Biochemist: The target is a DUF3006 family protein from Halobacteria: MSTYTAVVDRIVDGETAVLLLEESDGHDTQLDLPAGDLPTDAQREGAVLTVTLVDGAVTSIQYQPTATHERRESAQKRLDRLSTPLRERNEESADDGAEHDS

The starting minibinder is: SNSIKKLVKKVGADRMYKIIKEIYGKELKKEILEILKKAKKKDPSRKKEFEEIEKKVKKDKKLDKKDKKIIAIYFLYQVLKNPRALDRFISILQ

Here is the predicted structure of the unmutated complex.
């Protein structure tokens, strides 16, 4: 009995969900399932799941809405940092004194 | 969002397209068509614009900078939904 954190990498033609099972060493194992086998709320790219395998067969798929939300928020923050010019950020931190990070 | 358009402007349409080519490799054509299919669902008012690019891709025609910019923007919308895809993108970008 093996339990994995997995992410829905993509859904092909609305029929096949491609999952990436996350290994402890950072290596991912691909697992393809019918998209209909996923919980309804998890039938979308980026959904985080807990997947249980017994003898190589999937026996349980649980949607993780909190983890999904957290990973999406983290991705948005990383994208925001990449799009922000460094010069603008330095100018903001100077003797300006403004509290405008909101 | 606004961050996506800013990032595409910062990196440039041609470089964004090269990165997308590197990520998808042999699957590039299939993946671009999927990006545009999702773009039509996200922004139906731009459907004709996406369909013009789809026709070019299906016929292996050359894409101009405007086409590449659109593909890059909607590629990044998908990357936000899949943080692992974002990791791959960042790794290549730097």
């Amino acid at each position: 009995m093996s339990t994995y954190t997995a992410v829905v990498d993509r859904i092909v033609d609305g029929e096949t969900a491609v999952l990436l099972l996350e290994e402890s060493d950072g290596h991912d194992t691909q697992l393809d399932l019918p998209a209909g086998d996923l919980p309804t709320d998890a039938q979308r790219e980026g959904a985080v799941l807990t997947v249980t395998l017994v003898d190589g067969a999937v026996t349980s798929i649980q949607y993780q809405p909190t983890a999904t939300h957290e990973r999406r928020e983290s991705a948005q923050k990383r994208l925001d940092r990449l799009s922000t010019p460094l010069r603008e950020r330095n100018e903001e931190s100077a003797d300006d004194g403004a509290e405008h990070d909101s | 969002s606004n961050s996506i358009k800013k990032l595409v402007k910062k990196v440039g349409a041609d470089r964004m397209y090269k990165i997308i080519k590197e990520i998808y490799g042999k699957e590039l054509k299939k993946e671009i068509l999927e990006i545009l299919k999702k773009a039509k669902k996200k922004d139906p008012s731009r459907k004709k614009e996406f369909e013009e690019i789809e026709k070019k891709v299906k016929k292996d025609k050359k894409l101009d900078k405007k086409d590449k910019k659109i593909i890059a923007i909607y590629f990044l919308y998908q990357v936000l939904k899949n943080p692992r895809a974002l990791d791959r993108f960042i790794s290549i970008l730097q």

Structural biologist: Every structure and binding outcome here is computed rather than measured.

Biochemist: How do you rate a candidate with glutamine in place of the binder's Ile35 and isoleucine in place of Phe50?

Structural biologist: Harmful to binding, most likely. Neither residue, in helices 3 and 4, steadily touches the target, yet the candidate has no reliable predicted pose. Contacts don't explain this; perhaps these hydrophobic side chains support the binder's fold.

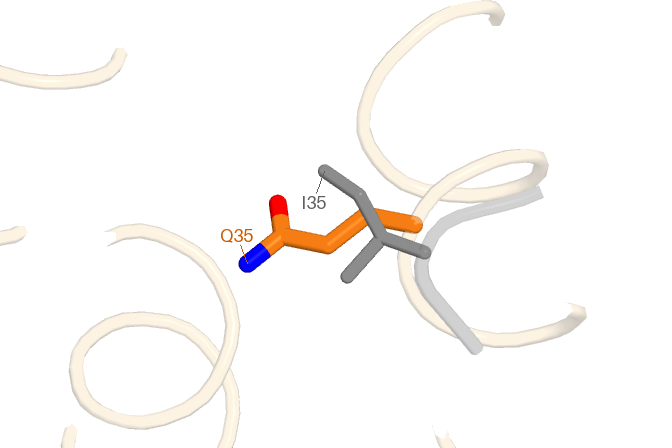
Glutamine in place of Ile35, with old side chains gray, new ones orange and target residues blue in close-ups, though none is near enough to draw here. Each close-up shows one of several predicted models, with close polar atoms joined by dashes; the text follows the consensus of the predictions, so the two can differ.

Biochemist: What would you expect from leucine in place of Ser3 and phenylalanine in place of Lys81?

Structural biologist: Expect much weaker binding, with an uncertain placement. Ser3, in helix 1, hydrogen-bonds to target Asp80, which leucine's side chain cannot do. Lys81, in helix 5, only grazes target Glu45 and Gly46. Either change could be responsible.

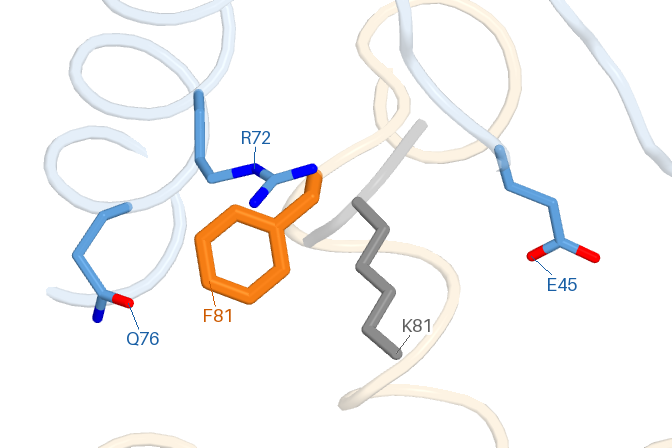
Phenylalanine in place of Lys81, overlaid on the earlier pose, with target Glu45, Arg72 and Gln76.

Biochemist: Would alanine in place of Ser1, with valine in place of Leu86, be a gain or a loss?

Structural biologist: A large predicted loss, without a convincing pose. Ser1, at the binder's tip, merely brushes target Gln76, while Leu86, in helix 6, rests against target Ala75 and Arg78. Valine is shorter and less comfortable in helices, making it the likelier cause.

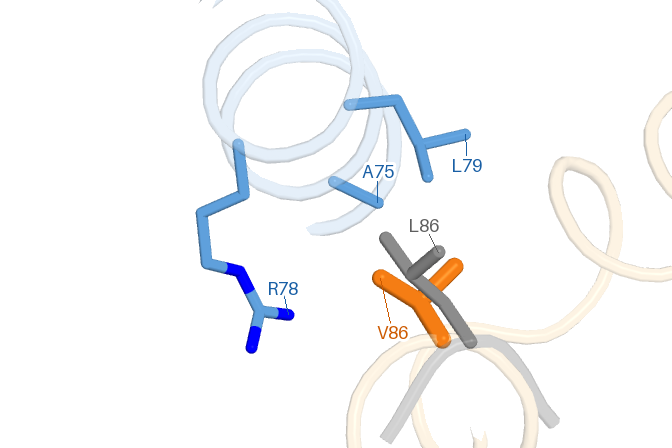
Valine in place of Leu86, with target Ala75, Arg78 and Leu79.

Biochemist: With isoleucine in place of Leu80 and leucine in place of Arg84, does the binder retain, exceed or fall short of the current lead's binding?

Structural biologist: It is predicted to fall short, with no dependable pose. Leu80, in helix 5, lies against target Ala75, Gln76 and Leu79. Arg84, in helix 6, forms salt bridges with target Glu22 and Asp28, and leucine has no charge to offer those acids.

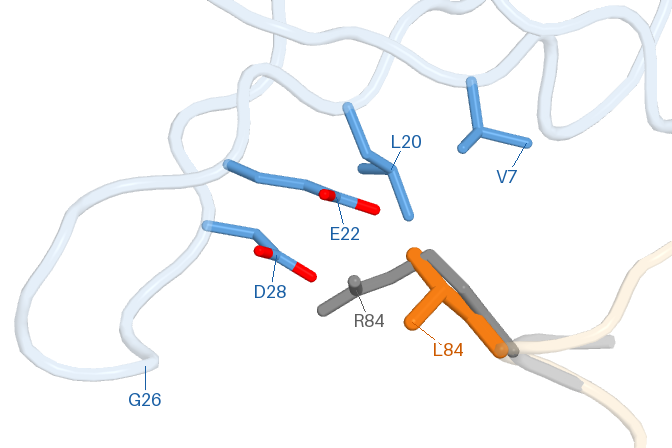
Leucine in place of Arg84, overlaid on the earlier pose, with target Val7, Leu20, Glu22 and Asp28.

Biochemist: How about glutamine in place of Leu86 and methionine in place of Asp87?

Structural biologist: Very harmful, most likely, and no clear pose emerges. Both original residues engage target Arg78, Leu86 by packing and Asp87 through a salt bridge. The changes make the hydrophobic position polar and the charged one neutral, plausibly spoiling both interactions.

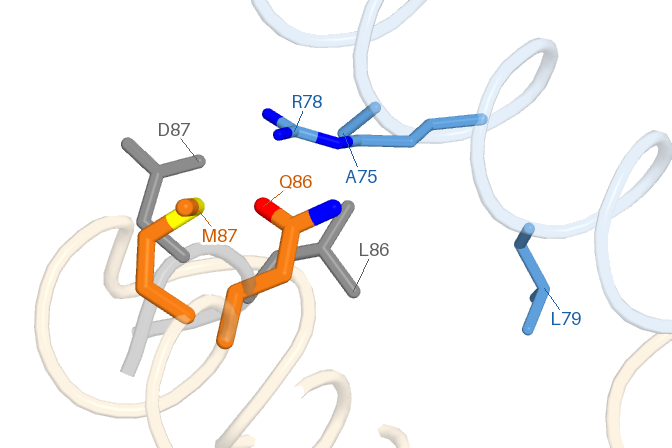
Glutamine in place of Leu86 and methionine in place of Asp87, with target Ala75, Arg78 and Leu79.

Biochemist: What should I expect with phenylalanine in place of Leu80 and glutamate in place of Asp87?

Structural biologist: Far weaker binding, probably, with the arrangement left unresolved. An aromatic ring may crowd the target helix around Ala75 and Leu79. Glutamate keeps the charge that pairs with target Arg78 but carries it one carbon farther out.

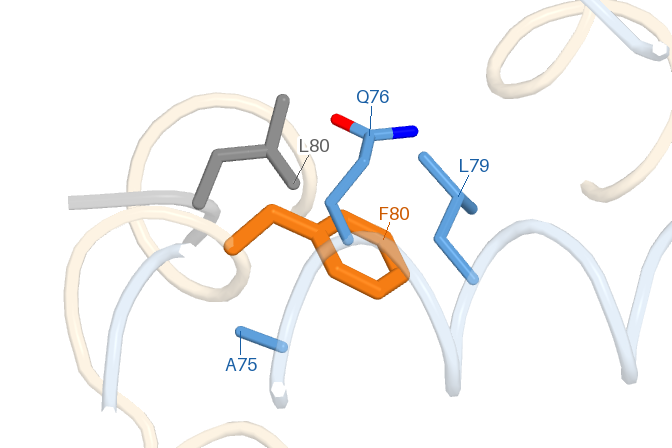
Phenylalanine in place of Leu80, with target Ala75, Gln76 and Leu79.

Biochemist: Is isoleucine in place of Leu7, with phenylalanine in place of Tyr24, a gain or a loss?

Structural biologist: A predicted loss, with no trustworthy placement. Leu7, in helix 1, nestles against target Leu79, Leu82 and Ser83, and isoleucine's branch nearer the backbone may fit less well. Tyr24, in helix 2, has no steady target contact, so its missing hydroxyl would presumably act indirectly.

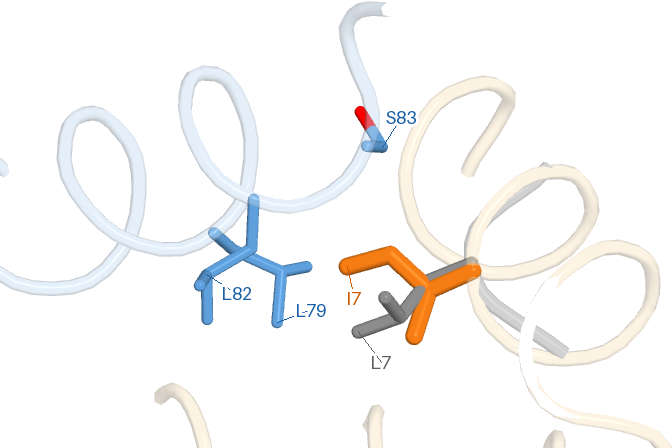
Isoleucine in place of Leu7, overlaid on the earlier pose, with target Leu79, Leu82 and Ser83.

Biochemist: How does leucine in place of both Glu34 and Asp87 compare with the current lead?

Structural biologist: Its predicted binding falls far short, and its pose is unreliable. Glu34, in helix 3, makes no consistent target contact. Losing Asp87 removes the salt bridge to target Arg78, the more direct explanation, though it isn't tested alone.

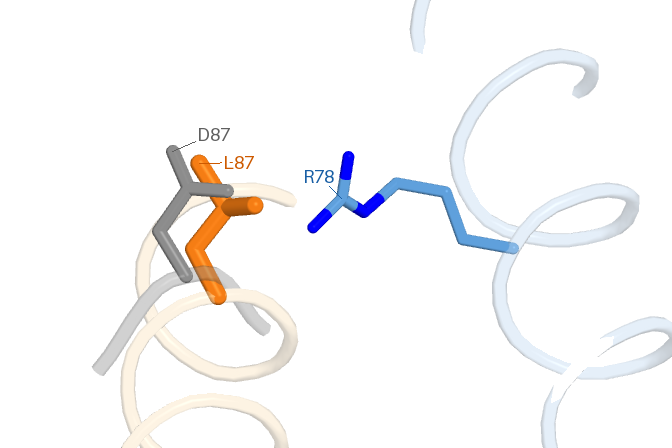
Leucine in place of Asp87, with target Arg78.

Biochemist: Rate glutamate in place of both Lys6 and Asp87.

Structural biologist: Strongly harmful, most likely, again without a settled pose. Lys6, in helix 1, only skims target Ser83, but reversing its charge could matter against such an acidic target. Both candidates with Glu87 fare badly, hinting that reaching target Arg78 takes the proper length as well as charge.

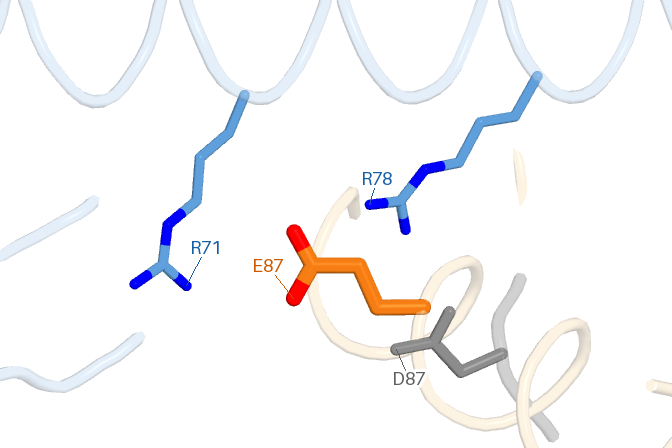
Glutamate in place of Asp87, with target Arg71 and Arg78.

Biochemist: What do you expect from valine in place of Leu80 and glutamate in place of Lys81?

Structural biologist: Expect weaker binding, with the placement in doubt. Valine offers a smaller side chain to target Ala75, Gln76 and Leu79. Glutamate puts a negative charge where Lys81 brushes target Glu45, so repulsion is plausible.

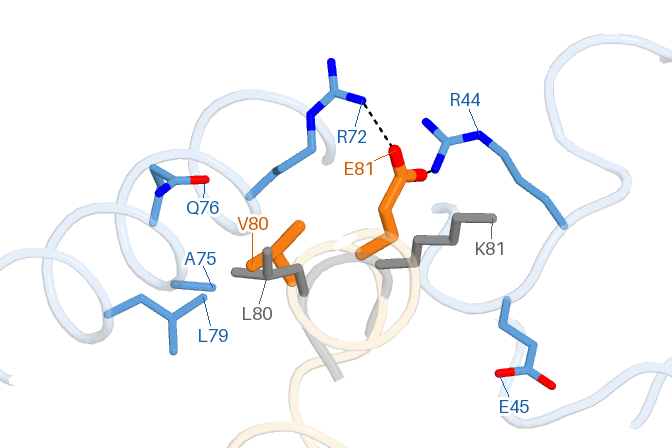
Valine in place of Leu80 and glutamate in place of Lys81, with target Glu45, Arg72, Ala75, Gln76 and Leu79.

Biochemist: Would valine in place of Leu80, with lysine in place of Arg84, be a gain or a loss?

Structural biologist: A large predicted gain, and this becomes the current lead. Val80 still meets target Gln76 and Leu79. Lys84 keeps the salt bridges to target Glu22 and Asp28 and adds packing against Val7 and Leu20 in the target's strands, despite approaching the positive target Arg71. Binder Lys81 gains a backbone hydrogen bond to target Arg72, while binder Lys10 nears the like-charged target Arg89.

Valine also appears in the previous candidate, so Lys84 may be helping here, Glu81 hurting there, or both.

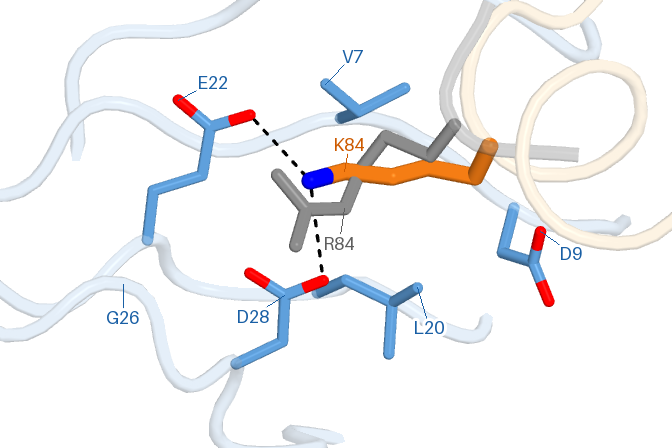
Lysine in place of Arg84, with target Val7, Leu20, Glu22 and Asp28.

Biochemist: Building on that, does tyrosine in place of Leu7, with lysine in place of Ala85, retain, exceed or fall short of its binding?

Structural biologist: It is predicted to fall far short, with no credible pose. Leu7 now sits against target Leu82 and Ser83, where tyrosine may be too bulky. Ala85, in helix 6, hardly reaches target Asp9, and any attraction lysine offers that acid doesn't rescue the candidate.

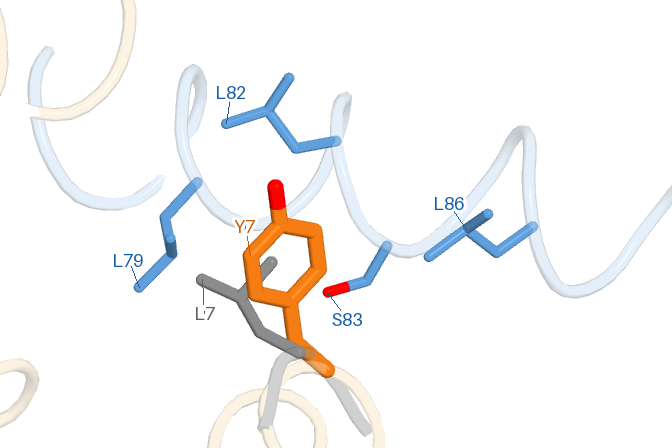
Tyrosine in place of Leu7, with target Leu79, Leu82, Ser83 and Leu86.

Biochemist: How do you rate isoleucine in place of Ala85 and alanine in place of Leu86?

Structural biologist: Harmful, most likely. Ile85 still only grazes target Asp9, while Ala86 gives up leucine's packing against target Arg78 and scarcely reaches target Ala75. Elsewhere, binder Pro83 picks up target Val7, and binder Phe89 and Ile90 meet target Leu79, but binder Ile4 and Leu93 lose target Leu79 and Leu82, respectively. The rearrangement apparently doesn't make up for the smaller side chain.

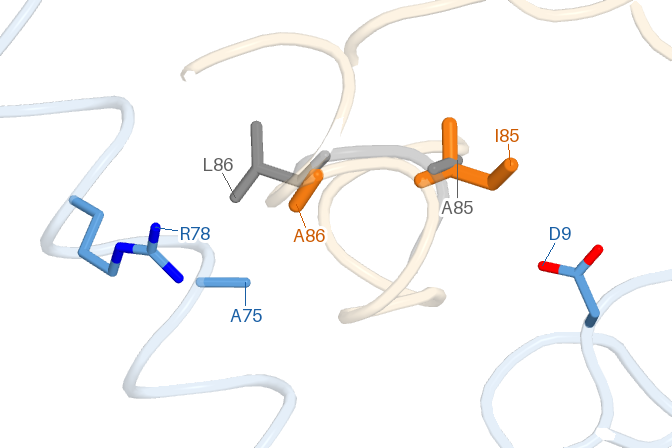
Alanine in place of Leu86 and isoleucine in place of Ala85, with target Asp9, Ala75 and Arg78.

Biochemist: What would you expect with phenylalanine in place of Leu7 and histidine in place of Lys84?

Structural biologist: Much weaker binding, likely, and no firm placement. Another ring at position 7 may crowd target Leu82 and Ser83. Histidine, shorter than lysine and mostly neutral, is a poor salt-bridge partner for target Glu22 and Asp28.

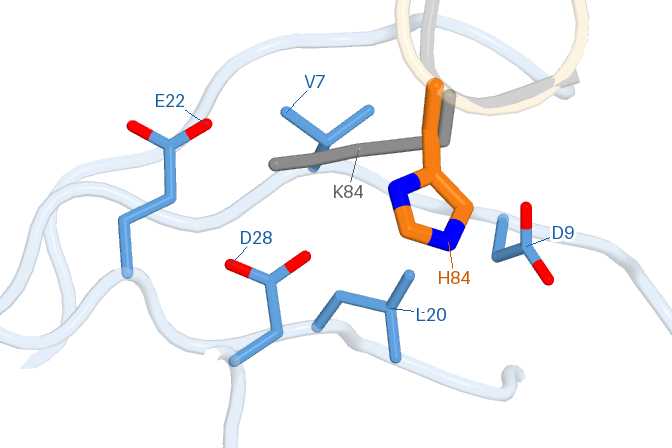
Histidine in place of Lys84, overlaid on the earlier pose, with target Val7, Leu20, Glu22 and Asp28.

Biochemist: Gain or loss for valine in place of Lys10 and asparagine in place of Lys84?

Structural biologist: A large predicted loss, with the pose undetermined. Lys10, in helix 1, hydrogen-bonds to the backbone of target Leu82, which valine's side chain cannot do. Asparagine lacks both the charge and the long carbon chain that Lys84 presents to the target's strands.

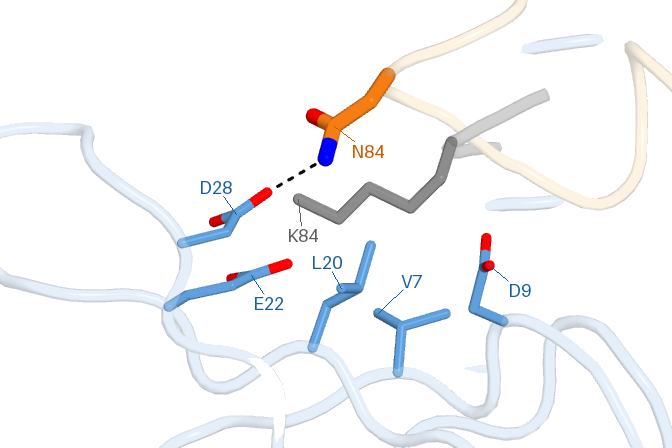
Asparagine in place of Lys84, with target Val7, Leu20, Glu22 and Asp28.

Biochemist: How does glutamate in place of Lys38, with asparagine in place of Asp87, compare with the current lead?

Structural biologist: It falls far short in predicted binding and lacks a reliable pose. Lys38, in helix 3, lightly touches target Glu45, which glutamate could repel. Asparagine keeps aspartate's size but not the charge for target Arg78, suggesting that shape alone is insufficient.

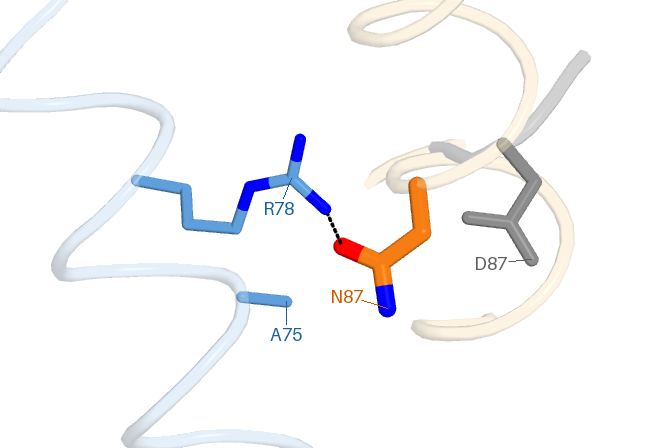
Asparagine in place of Asp87, with target Ala75 and Arg78.

Biochemist: Rate arginine in place of Lys10 and methionine in place of Lys84.

Structural biologist: Very harmful, most likely, with no convincing placement. Arginine could in principle still hydrogen-bond to target Leu82's backbone. Methionine might mimic lysine against target Val7 and Leu20 but cannot form the salt bridges, again suggesting that position 84 needs its charge.

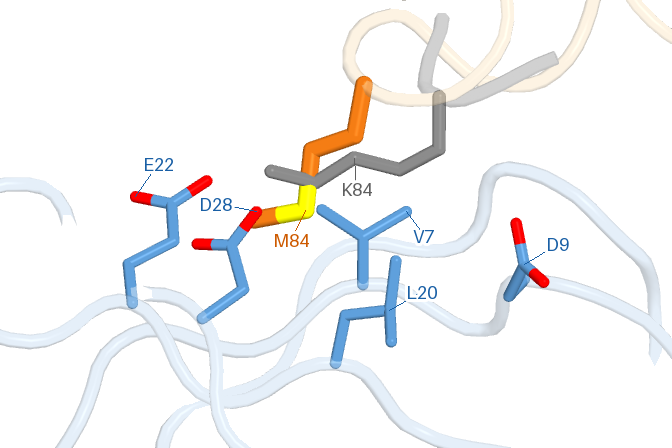
Methionine in place of Lys84, with target Val7, Leu20, Glu22 and Asp28.

Biochemist: What do you expect from asparagine in place of Ser3 and glutamate in place of Ile90?

Structural biologist: Expect much weaker binding. Asn3 keeps the hydrogen bond to target Asp80 but loses serine's packing there and its backbone hydrogen bond to target Ser83. Glu90, in helix 6, still touches target Leu82 and trades packing against target Arg78 for a salt bridge. Binder Glu31 gains another with target Arg10. Those bridges may not repay the lost fit and the cost of a charge beside leucine.

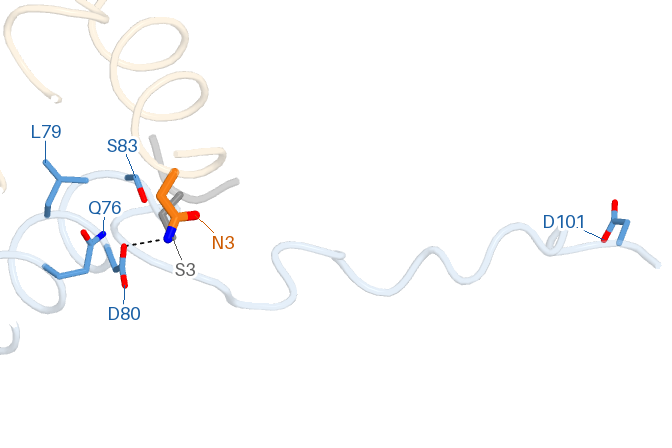
Asparagine in place of Ser3, with target Gln76, Leu79, Asp80 and Ser83.

Biochemist: Would proline in place of Ile4, with arginine in place of Lys6, be a gain or a loss?

Structural biologist: A large predicted gain, making this the current lead. Pro4 keeps isoleucine's contact with target Leu79, and proline is often comfortable in a helix's first turn. Arg6 hydrogen-bonds to target Ser83, which lysine only skims. Binder Ser3 adds packing against target Leu79 and a hydrogen bond to target Ser83. Binder Lys10 is no longer close to target Arg89, though binder Leu93 loses target Leu82. Helix 1 seems better seated, but neither change can be credited alone.

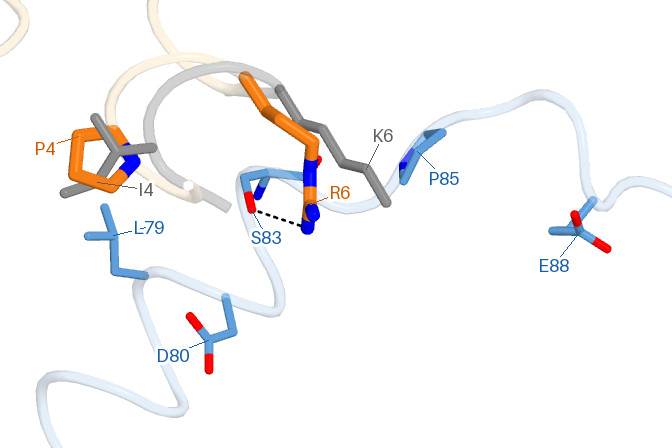
Arginine in place of Lys6 and proline in place of Ile4, with target Leu79, Asp80 and Ser83.

Biochemist: Which design is best overall?

Structural biologist: That one, carrying Pro4, Arg6, Val80 and Lys84. Its modelled interface is confident, and its predicted binding is far better than the starting design's. Its sequence is: SNSPKRLVKKVGADRMYKIIKEIYGKELKKEILEILKKAKKKDPSRKKEFEEIEKKVKKDKKLDKKDKKIIAIYFLYQVVKNPKALDRFISILQ

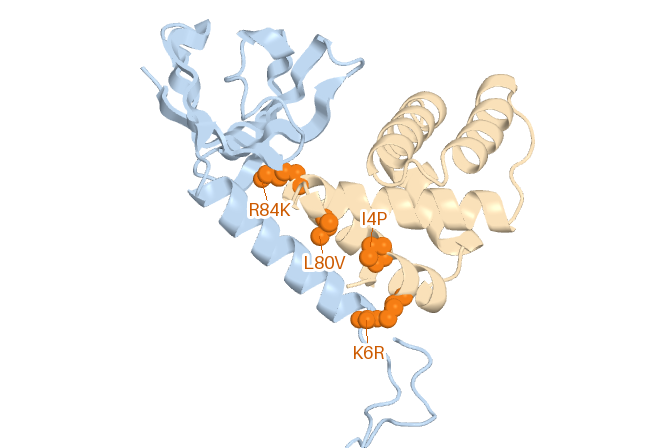
The final complex, with the target pale blue, the binder pale orange and side chains that differ from the start as orange spheres.

Biochemist: What does this target want from a binder?

Structural biologist: The predictions favor nonpolar side chains along its helical face at Ala75, Leu79 and Leu82, supplied by binder Pro4, Leu7, Val80, Leu86 and Ile90. Beside these, binder Ser3, Arg6 and Lys10 provide hydrogen bonds to target Asp80, Ser83 and the Leu82 backbone.

They also favor matched charges: binder Lys84 lying across target Val7 and Leu20 to reach Glu22 and Asp28, and binder Asp87 facing target Arg78. Binder Lys38 and Arg88 pair with target Glu45 and Asp9, respectively, while binder Asn82 hydrogen-bonds to both.

Since every change comes paired with another, the cautions are inferences. In the binder, the predictions favor avoiding aromatic rings at 7 and 80, smaller or polar residues at 86, neutral residues at 84, anything tried other than aspartate at 87, a charge at 90, and acids facing target Glu45.